User: The target is a PX domain-containing protein from Boreoeutheria.

Target sequence: MSDTAVADTRRLNSKPQDLTDAYGPPSNFLEIDIFNPQTVGVGRARFTTYEVRMRTNLPIFKLKESCVRRRYSDFEWLKNELERDSKIVVPPLPGKALKRQLPFRGDEGIFEESFIEERRQGLEQFINKIAGHPLAQNERCLHMFLQEEAIDRNYVPGKS

Starting minibinder: SRLRRRFRRAMRDLFDAPPLAKEFKSERDKREIIERMYAYMRAHPERFLDGMEQLFENNAGFSPRFRRRMLRRARRLVREAKAENQ

Computed backbone of the complex, before any changes:
């Protein structure tokens, strides 16, 4: 329907149909929450993972609810894969905050609770913006990122 | 001191290299952070070294050769700081 062209047909009458709001579909939704940060590993091997939960009624997604764990570099992978299609304007990721990582504050740098939360918010904004993009919703990389337990970086690119 | 001067030179080289070069508003900003980093290294030499290692591990934008050179310099500075602290 155009795209989700349901709005265009609300008063179409060259076909005299009176099935206006009596059988309209529910509003489309796609909600992605990022939460439950966990720092894993020790020393130089430390990194933070986040829980990424999707809930949706959009039929293009195989699952109506999914929950996977992802790290910052998984979001970088997704951004890079989506940028292969020049028609998709991919929003920016939250920055790596290089100055924050310098050892001069007496804190844990990128493992400080405040930094982890700031990044969480930026990643949540990123994924909700891009997952709502119609062209991105056709990309296999987005579906894998949101729904598969492990990302296969050797996947066959293309539409889902 | 000589240690402080060599520390400043090393951190200036770090701050002027990609990807850090564009993170600073002014030369004063760089100097203020360098002095705080020096004080941190003197107070917590092993934590300073761990922090330098984490910086490079978390940021692939630094070239491998630059990373190796800077870490070698950082380890030398930490050794000197520990010797002076005794």
């Amino acid at each position: 329907m155009s795209d989700t062209a349901v709005a265009d047909t609300r008063r179409l009458n060259s076909k005299p149909q009176d099935l206006t709001d009596a059988y309209g579909p529910p509003s489309n939704f796609l909600e992605i929450d990022i939460f439950n940060p966990q720092t894993v590993g020790v020393g130089r091997a430390r990194f933070t993972t986040y829980e990424v939960r999707m809930r949706t009624n959009l039929p293009i997604f195989k699952l109506k609810e999914s929950c996977v764990r992802r790290r910052y570099s998984d979001f970088e992978w997704l951004k890079n894969e989506l940028e292969r299609d020049s028609k998709i304007v991919v929003p920016p990721l939250p920055g790596k905050a290089l100055k924050r990582q310098l050892p001069f504050r007496g804190d844990e740098g990128i493992f400080e609770e405040s930094f982890i939360e700031e990044r969480r918010q930026g990643l949540e904004q990123f994924i909700n913006k891009i997952a709502g993009h119609p062209l991105a919703q056709n990309e296999r990389c987005l579906h894998m990122f949101l729904q598969e337990e492990a990302i296969d970086r050797n996947y066959v690119p293309g539409k889902s | 001191s000589r240690l402080r001067r060599r520390f400043r030179r090393a951190m200036r080289d770090l701050f002027d290299a990609p990807p850090l070069a564009k993170e600073f508003k002014s030369e004063r900003d760089k100097r203020e952070i360098i002095e705080r980093m020096y004080a941190y290294m003197r107070a917590h030499p092993e934590r300073f070294l761990d922090g330098m290692e984490q910086l490079f591990e978390n940021n692939a934008g630094f070239s491998p050769r630059f990373r190796r050179r800077m870490l070698r310099r950082a380890r030398r500075l930490v050794r000197e700081a520990k010797a002076e602290n005794q």

All structures and binding changes here come from a model's prediction of each variant's interface, not from measurement.

The first trial is Q54G in binder helix 3, where the glutamine grazes target G43, R44, R46 and F111. Worth it?

Reply: Not for binding; no change is expected. Glycine keeps only a faint contact with target R44, which suggests the glutamine contributes little here. The starting design remains the incumbent, the best so far.

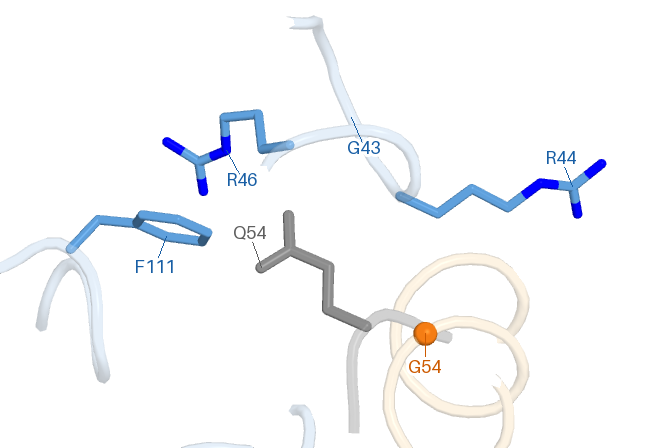
Q54G beside target G43, R44, R46 and F111, with the old side chain gray, the new one orange and target residues blue. In every panel, a dashed line is a polar contact in that particular model; the text goes by what most predictions agree on, which may be fewer bonds.

User: Binder loop residue N59 rests on target L98 and hydrogen-bonds to Q101. Is N59F favourable or unfavourable?

Reply: Unfavourable, by prediction, so the incumbent stays. The variant has no reliable pose to inspect, but phenylalanine's inability to make that hydrogen bond is a plausible cause.

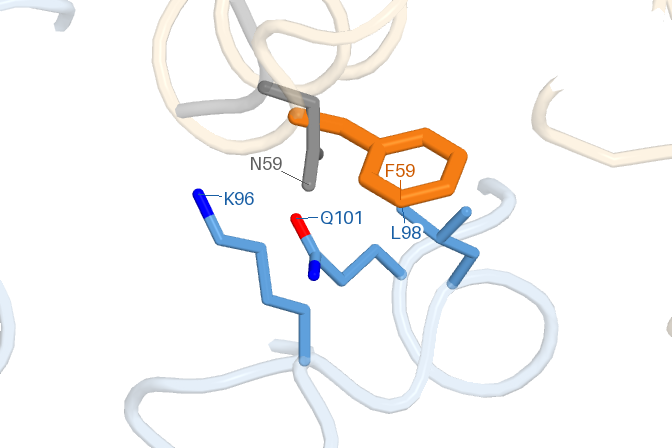
N59F laid onto the earlier design's pose, with target K96, L98 and Q101.

User: E53, in binder helix 3, only brushes target R44. Does E53Y improve affinity?

Reply: Yes, predicted affinity improves, and E53Y joins the incumbent. The tyrosine lies against target R44, as do binder L49 and D50, while binder E46 gains a salt bridge to it. The ring may give the arginine a broad surface to settle on.

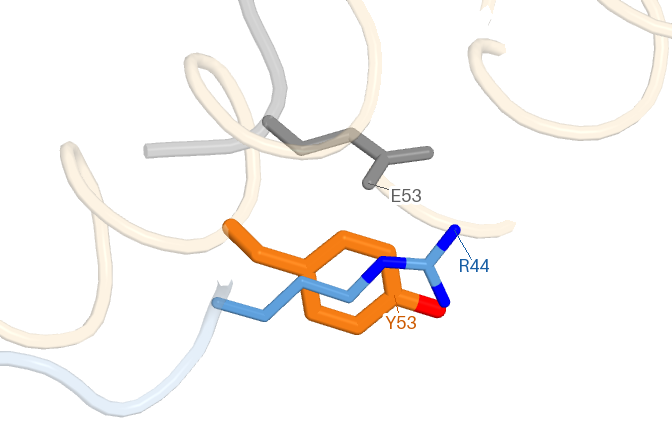
E53Y with target R44.

User: Binder loop residue F24 contacts target K99. E57, in helix 3, meets target A45 and F47, and holds R71 through a salt bridge and a backbone hydrogen bond. Do F24Q and E57Q together hurt or help?

Reply: They hurt predicted binding badly and are dropped. No dependable pose emerges. Losing either the aromatic ring or the negative charge could be responsible, and this trial cannot separate them.

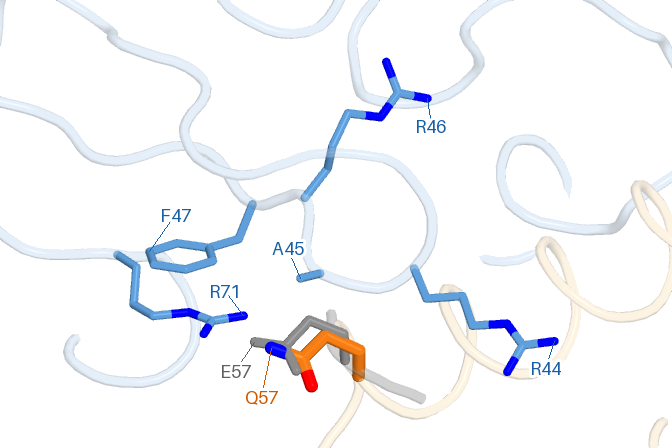
E57Q with target R44, A45, R46, F47 and R71.

User: M37, in binder helix 2, nestles against target L102, P103 and F104. Is M37L worth making?

Reply: Probably not on this incumbent, which stays; binding is predicted to fall sharply. The variant cannot be placed with confidence. Perhaps branched leucine cannot cover all three residues as flexible methionine does in this setting.

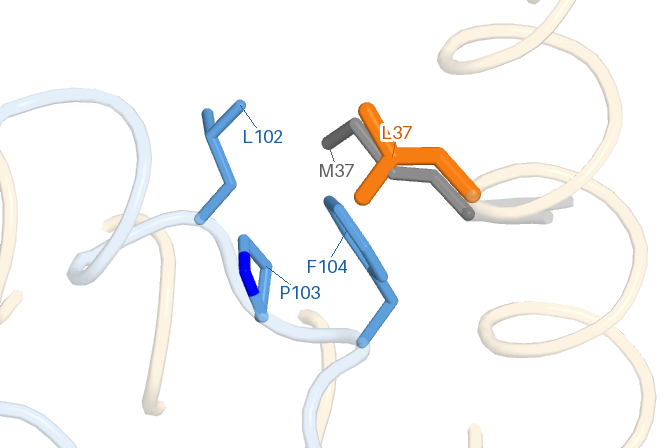
M37L with target L102, P103 and F104.

User: G51, in binder helix 3, lightly touches target Q101 and P103. State whether G51W is favourable or unfavourable.

Reply: Strongly favourable in the prediction, so it is carried forward. Tryptophan hydrogen-bonds to the backbone of target Q101 and rests on P103, probably filling space that glycine leaves empty. Other contacts shift: binder F24 moves from target K99 to L98, and binder F15 leaves target L102.

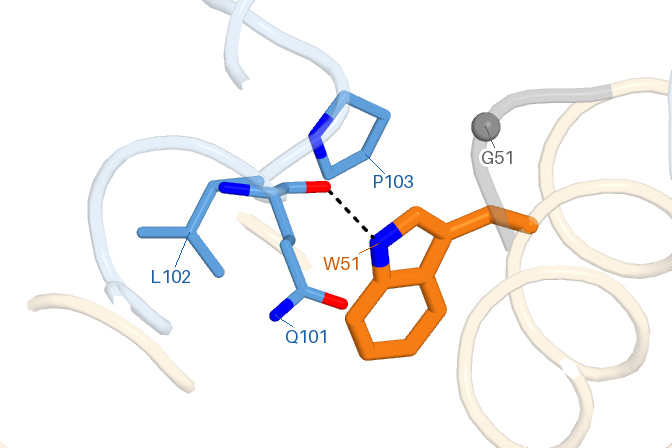
G51W with target Q101, L102 and P103.

User: In binder helix 2, D29 forms a salt bridge with target K99, and M37 now contacts target P103 and F104. Do D29E and M37L together improve affinity?

Reply: Yes, modelled affinity improves, and both enter the incumbent. The longer E29 keeps the salt bridge and also lies along target K99, while L37 retains methionine's two partners. Binder E23 gains a backbone hydrogen bond to target K99.

Neither substitution can take sole credit. Leucine may be acceptable now because, with W51 present, position 37 no longer has to reach target L102, though E29 could also be compensating.

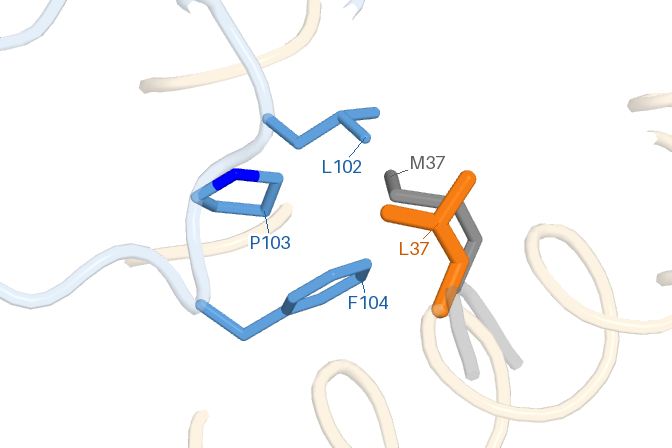
M37L near target L102, P103 and F104.

User: F15, in binder helix 1, just skims target L98. Does F15L hurt or help?

Reply: It hurts, with a large predicted loss, so F15 stays. Leucine has no stable target contact, binder E23 loses its hydrogen bond to target K99, and binder W51 leaves target L102. The phenylalanine may brace the residues that form the interface.

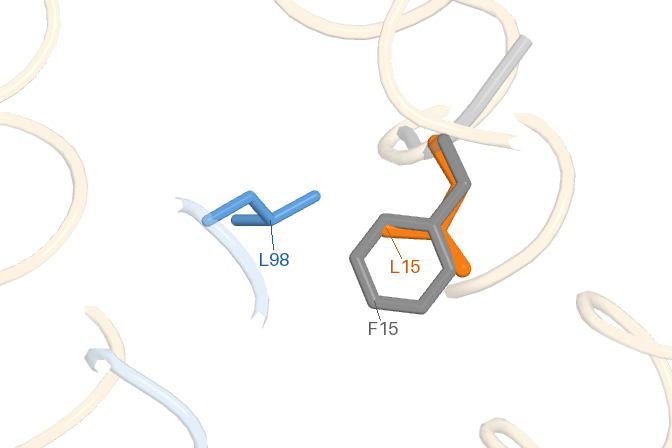
F15L with target L98.

User: L55, in binder helix 3, makes glancing contact with target L98 and Q101. Is L55K worth it?

Reply: Probably not; binding is predicted to drop steeply, and the incumbent holds. Lysine hydrogen-bonds to target Q101, but binder N59 loses its own bond there, and binder W51 parts from target L102. The new bond seems to displace a better arrangement.

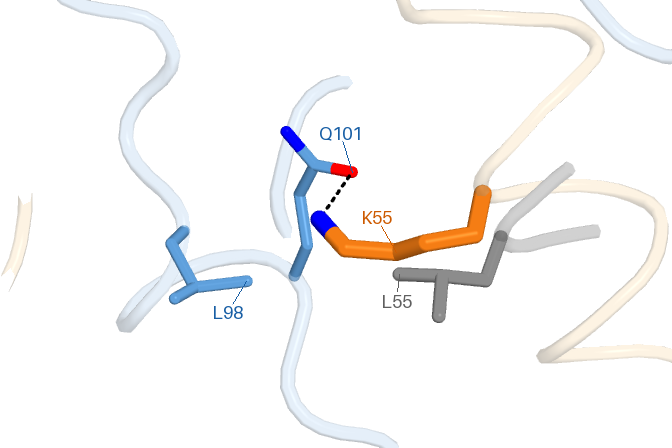
L55K with target L98 and Q101.

User: In binder helix 3, Y53 leans on target R44, while N58 touches target I110 and hydrogen-bonds to the R46 backbone. Are Y53E and N58D together favourable or unfavourable?

Reply: Very unfavourable, as computed, and neither is kept. D58 gains a salt bridge to target R71, but E53 has no lasting contact, and binder D50 loses its salt bridge to target R44. A looser hold on R44 may outweigh the gain, although either substitution could be at fault.

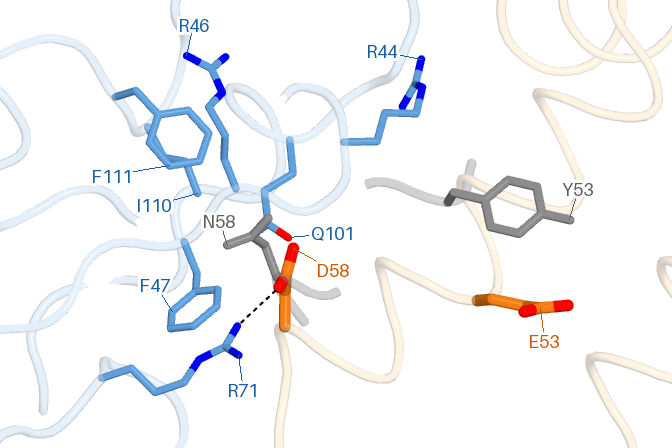
Y53E and N58D with target residues including R44, R46, R71 and I110.

User: Binder N59 still hydrogen-bonds to target Q101 from its loop. Does N59W improve affinity?

Reply: No, predicted affinity drops greatly, so N59 remains. Tryptophan spreads over target K96, A97 and L98 but gives up the hydrogen bond. Both aromatic replacements fare worse, suggesting that a small polar partner for Q101 matters more than added surface.

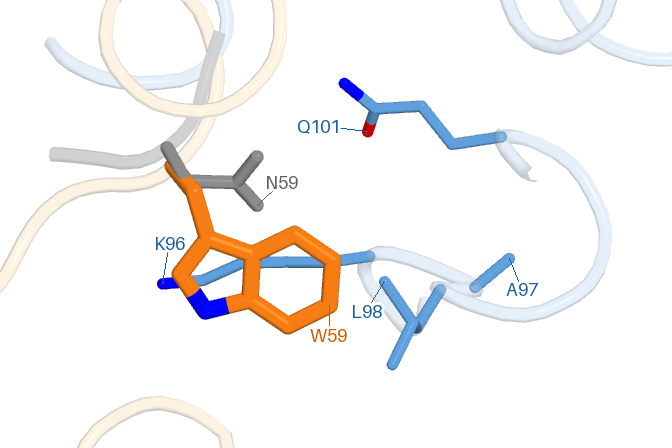
N59W with target K96, A97, L98 and Q101.

User: R36, in binder helix 2, lies against target F104. Say whether R36F hurts or helps.

Reply: It is predicted to hurt severely and is discarded. Phenylalanine only grazes target P103 and F104, and binder L37 loses F104 too. Arginine's long, flexible chain probably reaches that ring where a rigid aromatic cannot.

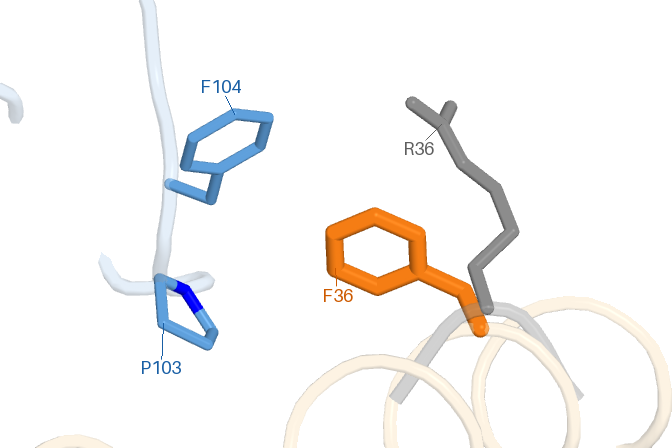
R36F with target P103 and F104.

User: Y40, on the same binder helix, covers target P103 and F104. Is Y40I worth a try?

Reply: Probably not; much weaker binding is expected, so the incumbent stands. Isoleucine scarcely reaches target F104, although binder R47 gains a hydrogen bond to the target P103 backbone. A shorter, branched side chain likely cannot replace tyrosine's flat face against these two rings.

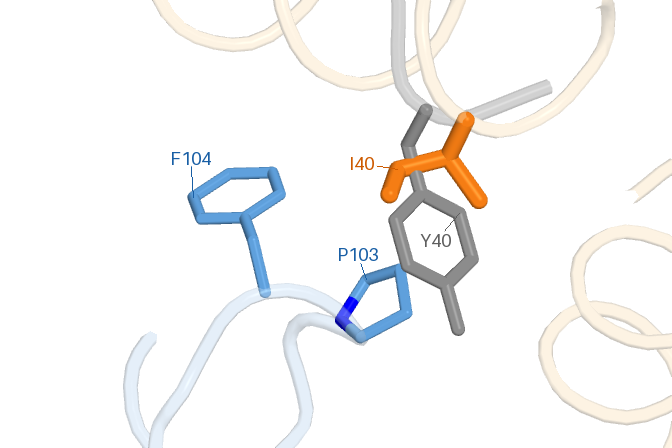
Y40I with target P103 and F104.

User: Binder loop residue L20 sits against target L98. Is L20I favourable or unfavourable?

Reply: Neither; it looks neutral in the prediction, and L20 stays. Isoleucine keeps the contact with target L98, which apparently accepts either hydrophobic shape.

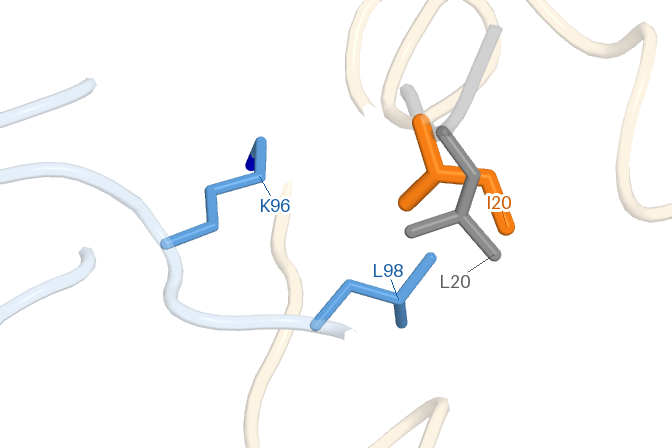
L20I with target K96 and L98.

User: Binder Y53 still rests on target R44, and binder N58 on target I110 and the R46 backbone. Do Y53R and N58E together improve affinity?

Reply: No, computed affinity is steady, leaving the incumbent unchanged. E58 forms salt bridges with target R71 and R119 and touches Q101 and I110. R53 finds no stable partner, and binder D50 lets go of target R44. Gains around position 58 may offset losses around R44, but neither substitution is tested alone.

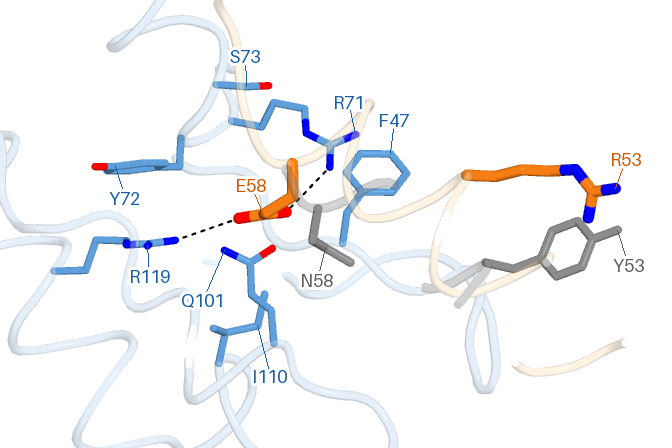
Y53R and N58E with target residues including R71, Q101, I110 and R119.

User: Which design is best overall, and what does this target want from a binder?

Reply: The best carries D29E, M37L, G51W and E53Y, and is predicted to bind far better than the start, with a confidently modelled interface.

Final sequence: SRLRRRFRRAMRDLFDAPPLAKEFKSEREKREIIERLYAYMRAHPERFLDWMYQLFENNAGFSPRFRRRMLRRARRLVREAKAENQ

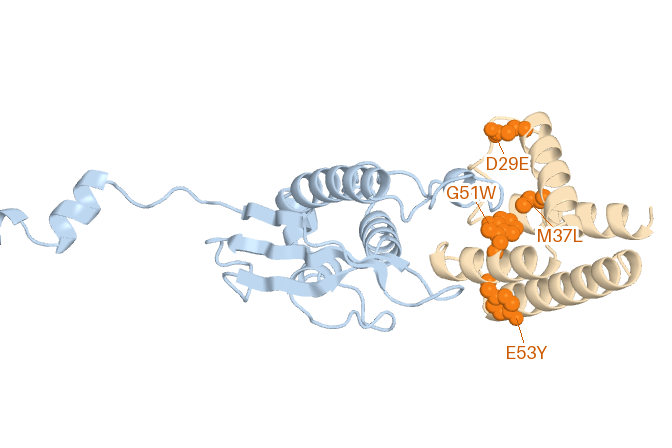
The final complex, with the target pale blue, the binder pale orange and side chains that differ from the start as orange spheres.

The predictions favour a close fit around the target's stretch from L98 to F104. On the binder, that means tryptophan at 51 for packing and a backbone hydrogen bond, tyrosine at 40, long-reaching arginine at 36 and small, polar asparagine at 59. Leucine or isoleucine serves at 20, whereas leucine at 37 is supported only alongside W51 and E29.

They also favour acidic binder residues at 29, 50 and 57, facing target K99, R44 and R71 respectively, though no trial isolates those charges. Tyrosine at 53 adds packing against target R44.

The predictions argue against aromatics at binder positions 36 and 59, lysine at 55, smaller side chains at 15 and 40, and the pairs F24Q with E57Q and Y53E with N58D. Even residues that hardly touch the target, such as binder F15 and L55, can be costly to replace.